# Swaps in a minibinder against a DUF5615 domain-containing protein

The target was a DUF5615 domain-containing protein from the PVC group.

Target sequence: MRFIIHGTTASPAIAEALLRHGHKVVSAEEAKIAPDGLPIEFFAACHKAQVDVLTTDAEMADAPFQTPVKFDRSLVFLQLAGGDIEQDDAVDRLFERYKRLTPGRMYTVTETRVKIRQLPGQS

Starting binder: MSEEEIKEELIEIIQEIKKELNKVLNYFEKLFFPDGDYEDYGYHEVFAEIFGILDDILEELRQ

Structure prediction before any mutation:
């Protein structure tokens, strides 16, 4: 899968863990994402680029539920209190469980759990 | 039809298959997880694999 990593608290450990699990990391520049855009504009650009999203930011993870946006890829929300070690562990736990993620779903990863729910507008 | 036209038709057909497959998954999710959030069931992993294979075919067609 091709992931863009979002969030000011996102550690480089996330990219390293994704690469260990055979995924690719796409920069905002490669995906042609404007740095100052609204969250829904971010998801629309990721949909156009056909990239999956991993975020550490609760506001970004909530955005598809608050405002309609066309986004048919997977969303990973790392809902963690910690830094490098906890973020690395969360990515490992997710992809040890699932080699591939289902499109149109959000995966919420906490310190102990992986929760899945449907993103809105998937019909 | 040209090769490019055939590839475009195949892309559209595969996207329609993904759309119908997503409807099936939605019914399973409503049936087993009416509250919307779930942790795991065996069917989710199978659906994720099938969608991944369809995405691999789409990637090859778009080369």
């Amino acid at each position: 899968m091709r992931f863009i990593i979002h969030g000011t608290t996102a550690s480089p450990a996330i990219a390293e863990a994704l690469l260990r699990h055979g995924h690719k990391v796409v920069s905002a520049e490669e995906a042609k994402i404007a740095p100052d855009g609204l969250p829904i504009e971010f998801f629309a650009a990721c949909h156009k680029a056909q990239v999956d999203v991993l975020t550490t930011d609760a506001e970004m993870a909530d955005a598809p539920f608050q405002t309609p946006v066309k986004f048919d890829r997977s969303l990973v929300f790392l809902q963690l209190a910690g830094g490098d070690i906890e973020q690395d562990d969360a990515v490992d736990r997710l992809f040890e469980r699932y080699k591939r993620l289902t499109p149109g779903r959000m995966y919420t990863v906490t310190e102990t759990r992986v929760k899945i729910r449907q993103l809105p507008g998937q019909s | 039809m040209s090769e490019e036209e055939i590839k475009e038709e195949l892309i559209e057909i595969i996207q329609e298959i993904k759309k119908e497959l997503n409807k099936v998954l939605n019914y399973f999710e409503k049936l087993f997880f009416p509250d919307g959030d779930y942790e795991d069931y065996g069917y989710h992993e199978v659906f994720a694999e099938i969608f991944g294979i369809l995405d691999d075919i789409l990637e090859e067609l778009r080369q």

All structures and effects described here were computed, and none was measured by experiment.

## Design 1: p.Gln15Glu and p.Asn26Val

Binder Gln15 and Asn26, in helix 1, had no assignable contacts because the starting binder could not be placed reliably. Against that start, the pair likely won on binding and became the incumbent. Val26 rested against target Gln122, while Glu15 found no steady partner. The new packing may have helped, but neither swap was tested alone.

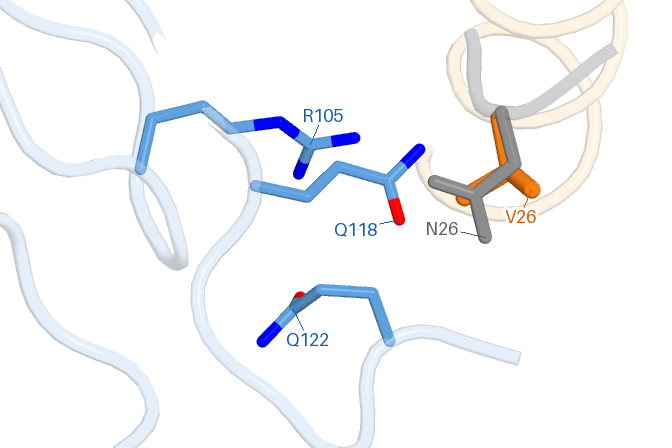
The p.Asn26Val swap (old side chain gray, new orange) with target Arg105, Gln118 and Gln122 (blue). The close-ups each come from a single predicted structure, whose polar contacts are dashed; the description keeps to bonds found in a majority of the models.

## Design 2: p.Leu25Ile and p.Glu39Arg

In helix 1, binder Leu25 lay against target Arg105. In the loop, Glu39 salt-bridged target Arg113 and contacted Tyr98 and Lys115. The variant was a weaker predicted binder than the incumbent and was dropped. It had no dependable placement, plausibly because Arg39 brought positive charge to a positive patch.

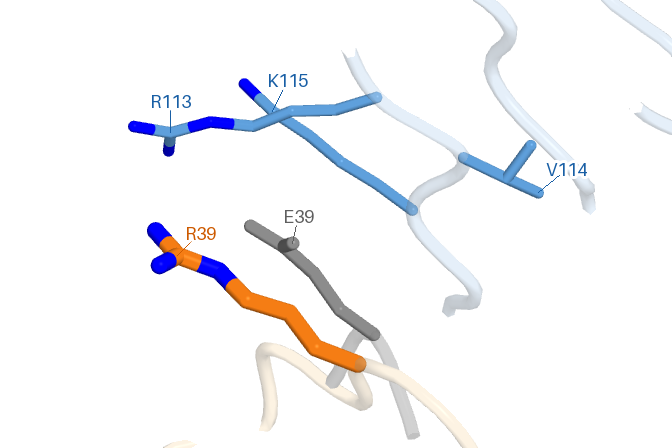
The p.Glu39Arg swap with target Arg113, Val114 and Lys115.

## Design 3: p.Val26Pro and p.Gly52Trp

Binder Val26 touched target Gln122, and Gly52 in helix 2 hydrogen-bonded through its backbone to target Arg100. The binder bearing both swaps greatly underperformed the incumbent in prediction and was discarded. No reliable complex emerged. Proline could have disrupted helix 1, and tryptophan could have crowded the interface.

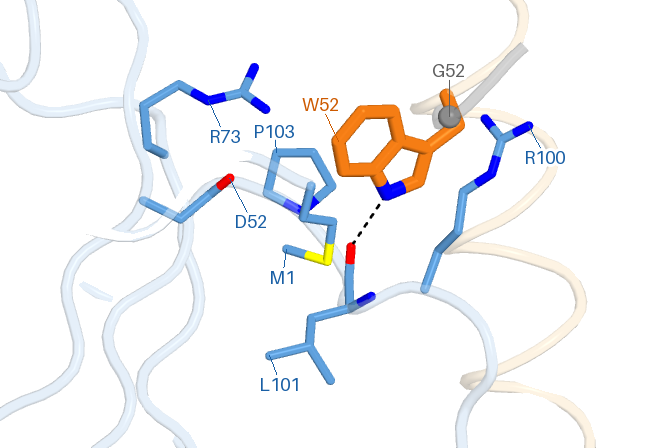
The p.Gly52Trp swap with target Arg73, Arg100, Leu101 and Pro103.

## Design 4: p.Gly36Asp and p.Ala48Val

Binder loop residue Gly36 grazed target Ile116 and Arg117, while Ala48 in helix 2 sat against target Thr102. For predicted binding, the swaps were harmful and were not kept. The binder's position became uncertain. The loop may have needed glycine's flexibility, or branched valine may have lacked room.

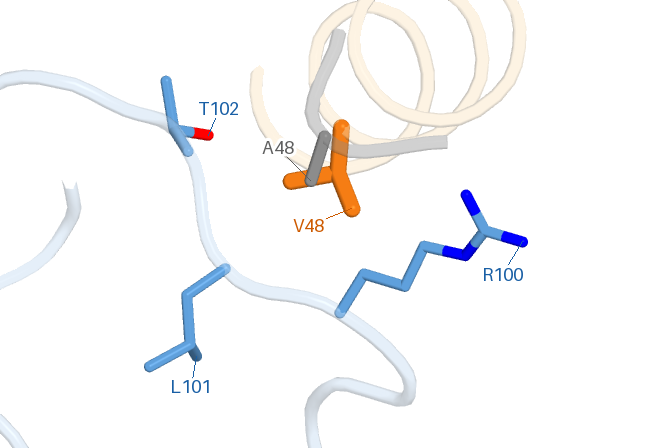
The p.Ala48Val swap with target Arg100, Leu101 and Thr102.

## Design 5: p.His44Ile and p.Glu45Tyr

In helix 2, binder His44 touched target Tyr98 and Ile116 and hydrogen-bonded to Thr102 and Tyr107. Binder Glu45 also met Tyr98. Against the incumbent, the pair likely won on binding and was carried forward. Ile44 packed against target Tyr98 and Thr102, with a backbone hydrogen bond to the latter, while Tyr45 only brushed Tyr98. Binder Val26 and Ala48 gained contact with target Gln118 and Arg100, respectively. A less polar helix face perhaps seated better.

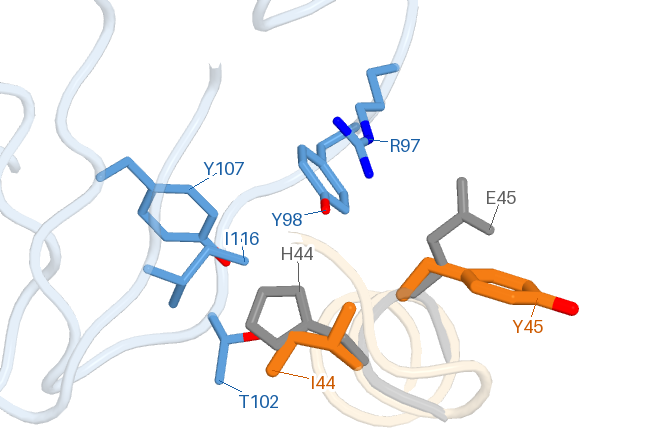
The p.His44Ile and p.Glu45Tyr swaps with target Tyr98, Thr102, Tyr107 and Ile116.

## Design 6: p.Glu49Met and p.Phe51Tyr

In helix 2, binder Glu49 salt-bridged target Arg100, and Phe51 leaned on target Thr102 and Pro103. The variant was modelled as a weaker binder, so the incumbent stayed. Tyr51 kept both partners, but Met49 had none, and Val26 lost target Gln118. Removing the charge pair was the likeliest cost.

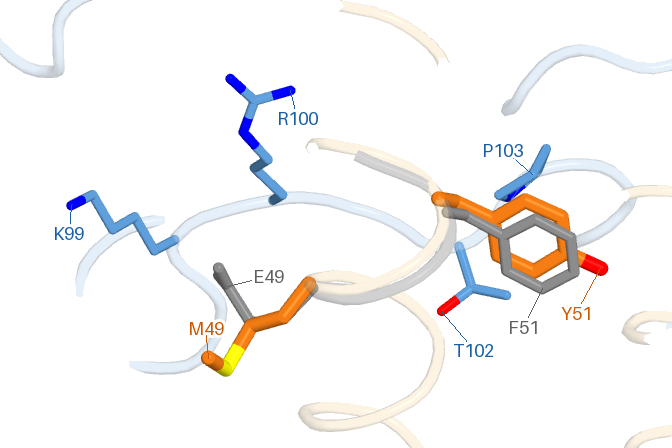
The p.Glu49Met and p.Phe51Tyr swaps with target Arg100, Thr102 and Pro103.

## Design 7: p.Leu31Ile and p.Phe33Ala

Neither binder Leu31 in helix 1 nor Phe33 in the loop consistently touched the target. The binder bearing these swaps outperformed the incumbent in prediction and replaced it. The new residues also lacked steady partners, and Val26 lost target Gln118. The contacts did not explain the gain.

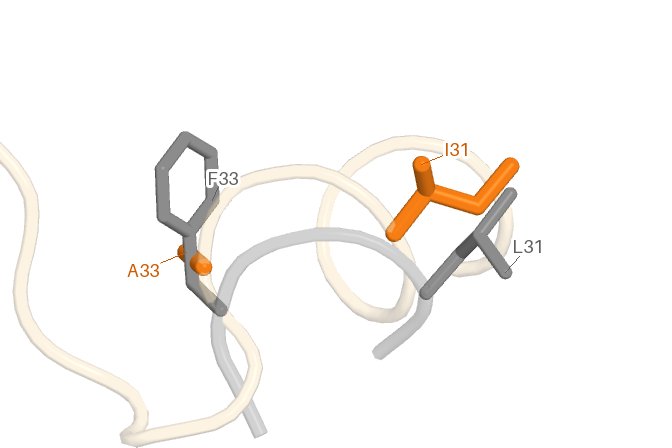
The p.Leu31Ile and p.Phe33Ala swaps, with no target residue near enough to draw.

## Design 8: p.Ala48Thr and p.Arg62Glu

Binder Ala48 nestled against target Arg100 and Thr102, its backbone hydrogen-bonded to the latter. Arg62, late in binder helix 2, skimmed target Gln50. For computed binding, the swaps were very harmful and were dropped. Thr48 touched target Arg100 and Leu101 and hydrogen-bonded to Thr102, while Glu62 made no lasting contact. As with valine, branching at 48 may have fitted poorly, although the charge reversal could also have mattered.

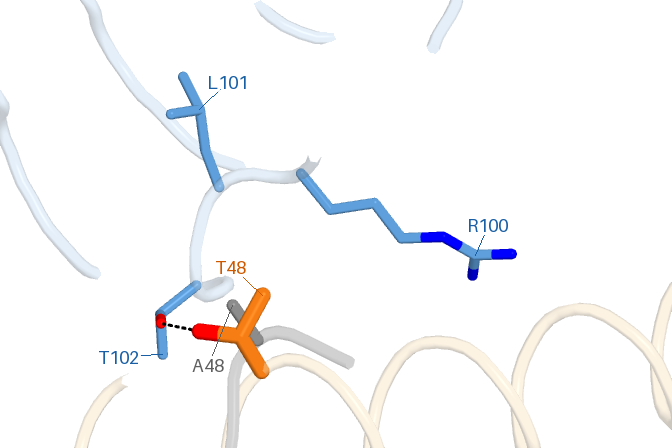
The p.Ala48Thr swap with target Arg100, Leu101 and Thr102.

## Design 9: p.Leu25Ile and p.Gly52Ala

Binder Leu25 lay against target Arg105, and the Gly52 backbone hydrogen-bonded to target Arg100. Against the incumbent, this pair likely lost on binding and was set aside. Ile25 only grazed target Thr102 and Arg105, Ala52 touched Arg100 without the hydrogen bond, and binder Ala48 lost its packing against Thr102. Either change in shape could have loosened the fit.

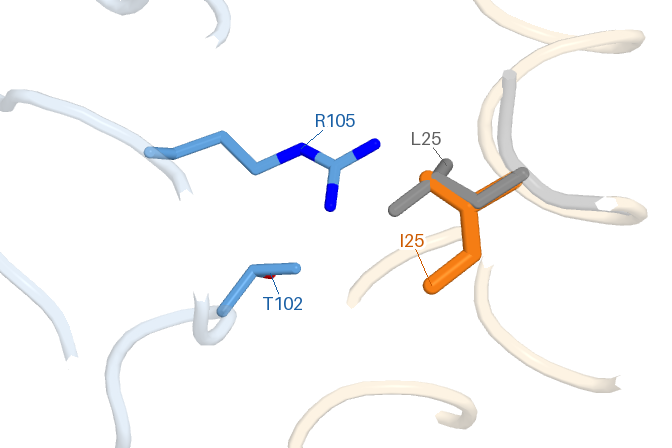
The p.Leu25Ile swap with target Thr102 and Arg105.

## Design 10: p.Tyr38Leu

Binder loop residue Tyr38 packed against target strand residue Ile116, and their backbones were hydrogen-bonded. The variant was a stronger predicted binder and became the incumbent. Leu38 kept those contacts and also reached target Arg117 and Gln118. The binder's Asp35 and Gly36 backbones gained hydrogen bonds to Arg117, and its Glu39 gained one to the Ile116 backbone. Leucine probably let the loop settle along the strand, outweighing the packing lost by binder Glu29 against Gln118 and by Ile44 against target Thr102.

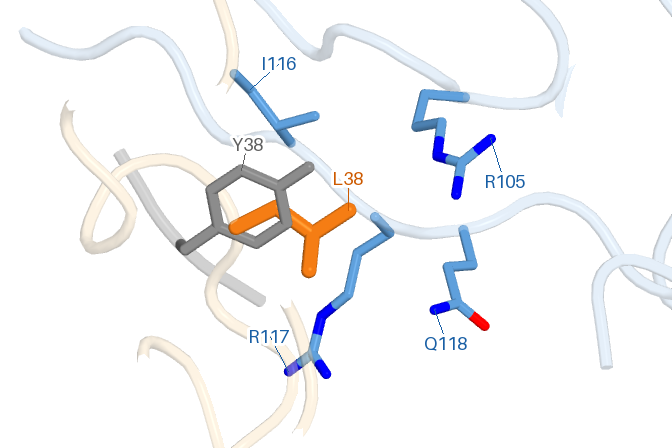
The p.Tyr38Leu swap with target Ile116, Arg117 and Gln118.

## Design 11: p.Leu25Asn

Binder Leu25 rested on target Arg105. The binder bearing asparagine there greatly underperformed the incumbent in prediction and was discarded. It could not be docked with confidence. This lone swap suggested a need for nonpolar packing along the arginine side chain, and the isoleucine designs hinted that shape counted too.

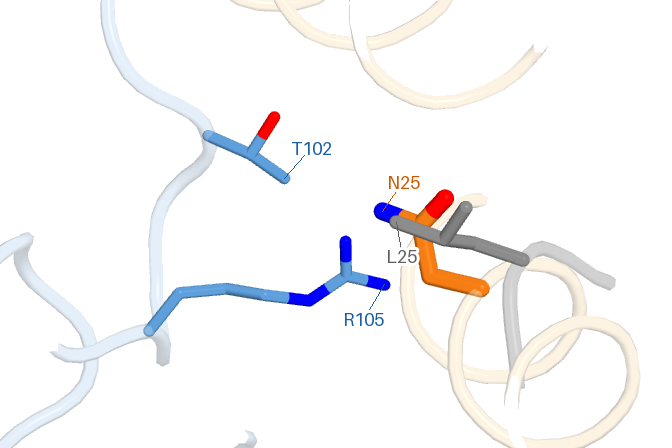
The p.Leu25Asn swap with target Thr102 and Arg105.

## Design 12: p.Glu8Gln and p.Leu58Asn

Binder Glu8 in helix 1 and Leu58 in helix 2 had no regular target partners. For modelled binding, the swaps were harmful and were not kept. Neither new residue engaged the target, but binder Gly36 lost its bond to target Arg117, and Glu39 gained a backbone hydrogen bond to target Arg97. The cause was unclear, though asparagine might have destabilized helix 2.

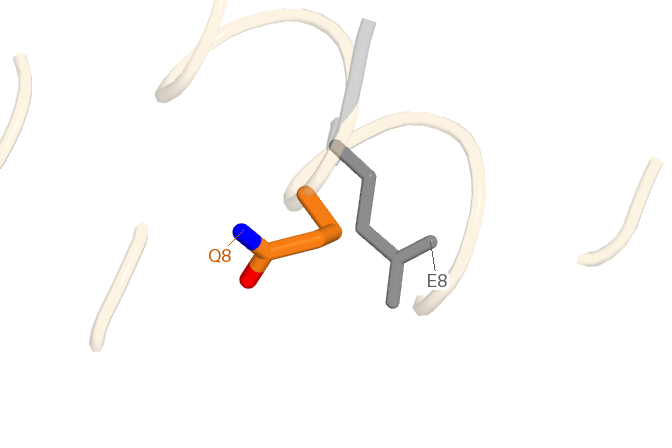
The p.Glu8Gln swap, with no target residue near enough to draw.

## Design 13: p.Asp37Leu and p.Ala48His

Binder loop residue Asp37 salt-bridged target Arg117, and Ala48 fitted against target Arg100, Leu101 and Thr102. The variant was a far weaker predicted binder, so the incumbent stayed. No trustworthy placement remained. The lost charge, the added bulk at 48, or both could have been responsible.

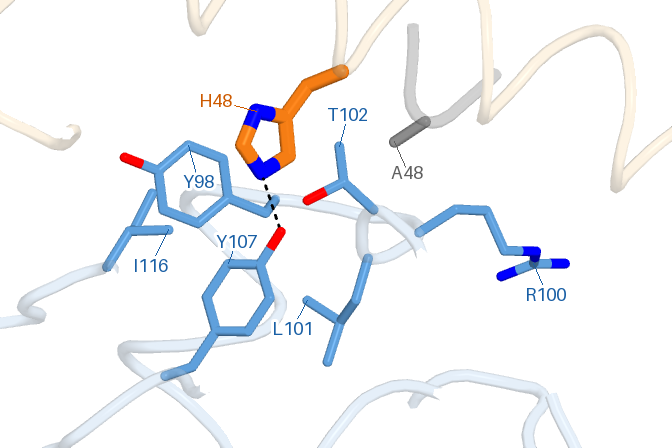
The p.Ala48His swap with target Tyr98, Arg100, Leu101 and Thr102.

## Design 14: p.Glu39Tyr and p.Ile53Glu

Binder Glu39 salt-bridged target Arg113 and contacted Lys115 and Ile116, while Ile53 in helix 2 brushed target Arg100. Against the incumbent, the pair likely lost heavily on binding and was dropped. Tyr39 lay against target Arg97 and Val114, and Glu53 salt-bridged Arg100. Binder Asp35, Gly36 and Asp37 all lost their bonds to target Arg117, with Asp37 switching to Arg113. The disturbed loop probably cost more than the new salt bridges returned.

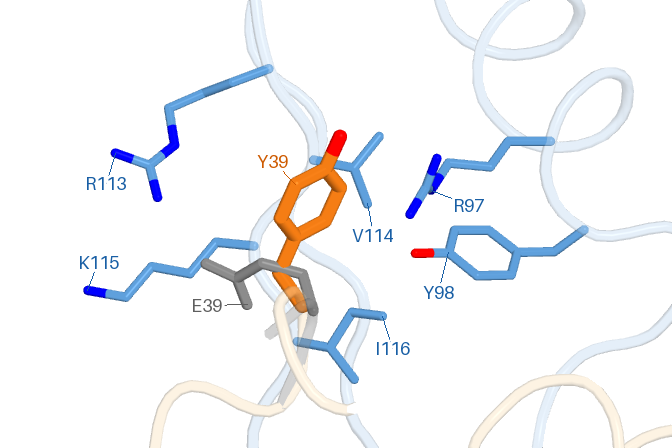
The p.Glu39Tyr swap with target Arg97, Arg113, Val114 and Ile116.

## Design 15: p.Tyr45Glu and p.Glu59Tyr

In helix 2, binder Tyr45 now leaned on target Tyr98, and Glu59 skimmed target Arg2 and Lys24. The binder bearing these swaps underperformed the incumbent in prediction and was set aside. Glu45 still met Tyr98, and Tyr59 packed against Arg2. Binder Glu39 and Ile44 added contacts with target Arg97 and Thr102, respectively. These contacts left the decline unexplained.

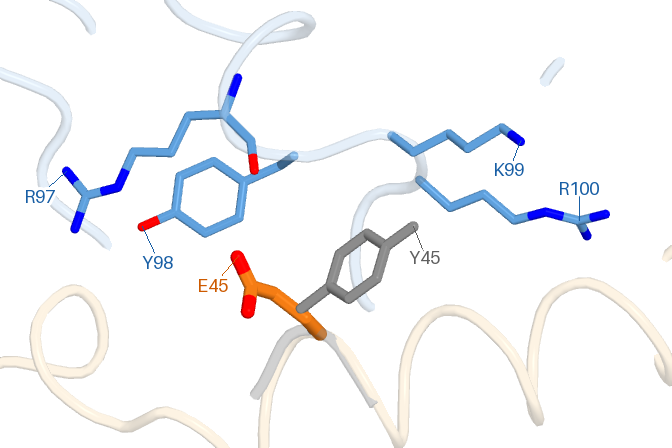
The p.Tyr45Glu swap with target Arg97, Tyr98, Lys99 and Arg100.

## Design 16: p.Glu15Thr and p.Glu39Asp

Binder Glu15 sat near the like-charged target Asp72, while Glu39 engaged target Arg113, Lys115 and Ile116. For predicted binding, the swaps were harmful and were not kept. Thr15 had no steady partner. Asp39 kept the salt bridge but traded the Ile116 hydrogen bond for backbone bonds to target Arg97 and Tyr98. Binder Asp37 and Asp40 gained salt bridges, while Ala48 lost target Leu101. Aspartate's shorter reach perhaps outweighed those gains and any relief of repulsion.

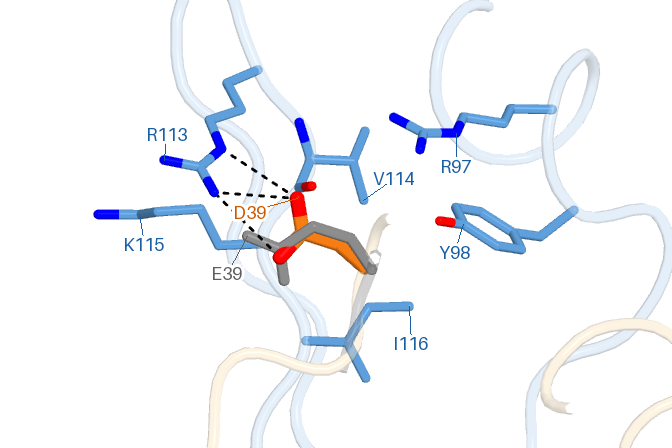
The p.Glu39Asp swap with target Arg97, Tyr98, Arg113 and Ile116.

## Design 17: p.Glu29Asp and p.Asp35Ser

Binder Glu29 in helix 1 salt-bridged target Arg105 and hydrogen-bonded to Gln118. In the binder loop, the Asp35 backbone bonded to target Arg117. The variant was computed to be a far weaker binder and was discarded. It found no convincing position. Asp29 may have fallen short of Arg105, or Ser35 may have altered the loop's shape and charge.

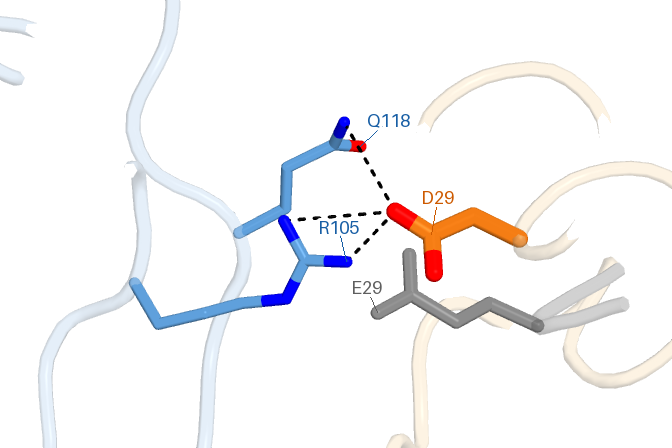
The p.Glu29Asp swap with target Arg105 and Gln118.

## The final incumbent

Design 10 was the best overall, with a confidently modelled interface and far better predicted binding than the start. It carried p.Gln15Glu, p.Asn26Val, p.Leu31Ile, p.Phe33Ala, p.Tyr38Leu, p.His44Ile and p.Glu45Tyr.

Final sequence: MSEEEIKEELIEIIEEIKKELNKVLVYFEKIFAPDGDLEDYGYIYVFAEIFGILDDILEELRQ

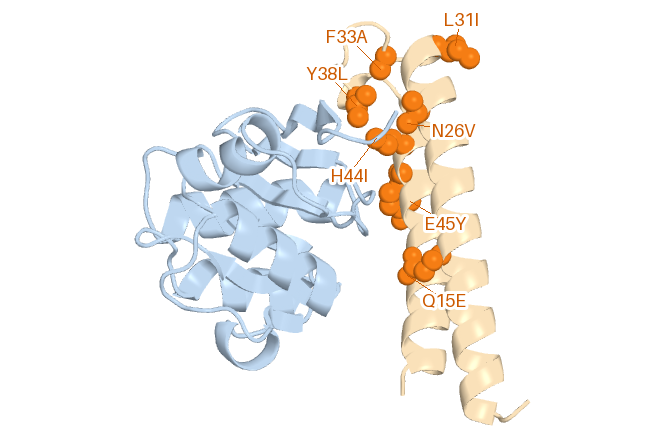
The final complex, with the target pale blue, the binder pale orange and side chains changed from the start as orange spheres.

## What this target wanted

The predictions favored acidic binder residues facing the target's arginines: Glu29 at Arg105, Asp37 at Arg117, Glu39 at Arg113, Glu49 and Asp56 at Arg100, and Asp55 at Arg73. Glutamate's length appeared useful at 29 and 39, while 55 and 56 were never varied.

The clearest evidence, from single swaps, favored binder Leu25 against target Arg105 and binder Leu38 along the target strand from Ile116 to Gln118. Paired swaps more tentatively supported Val26, Ile44, Tyr45 and Phe51 for packing, and small Ala48 and Gly52 beside the target loop around Arg100. The predictions argued against enlarging those small residues, shortening or removing the salt-bridging acids, making position 25 polar, or putting proline in helix 1.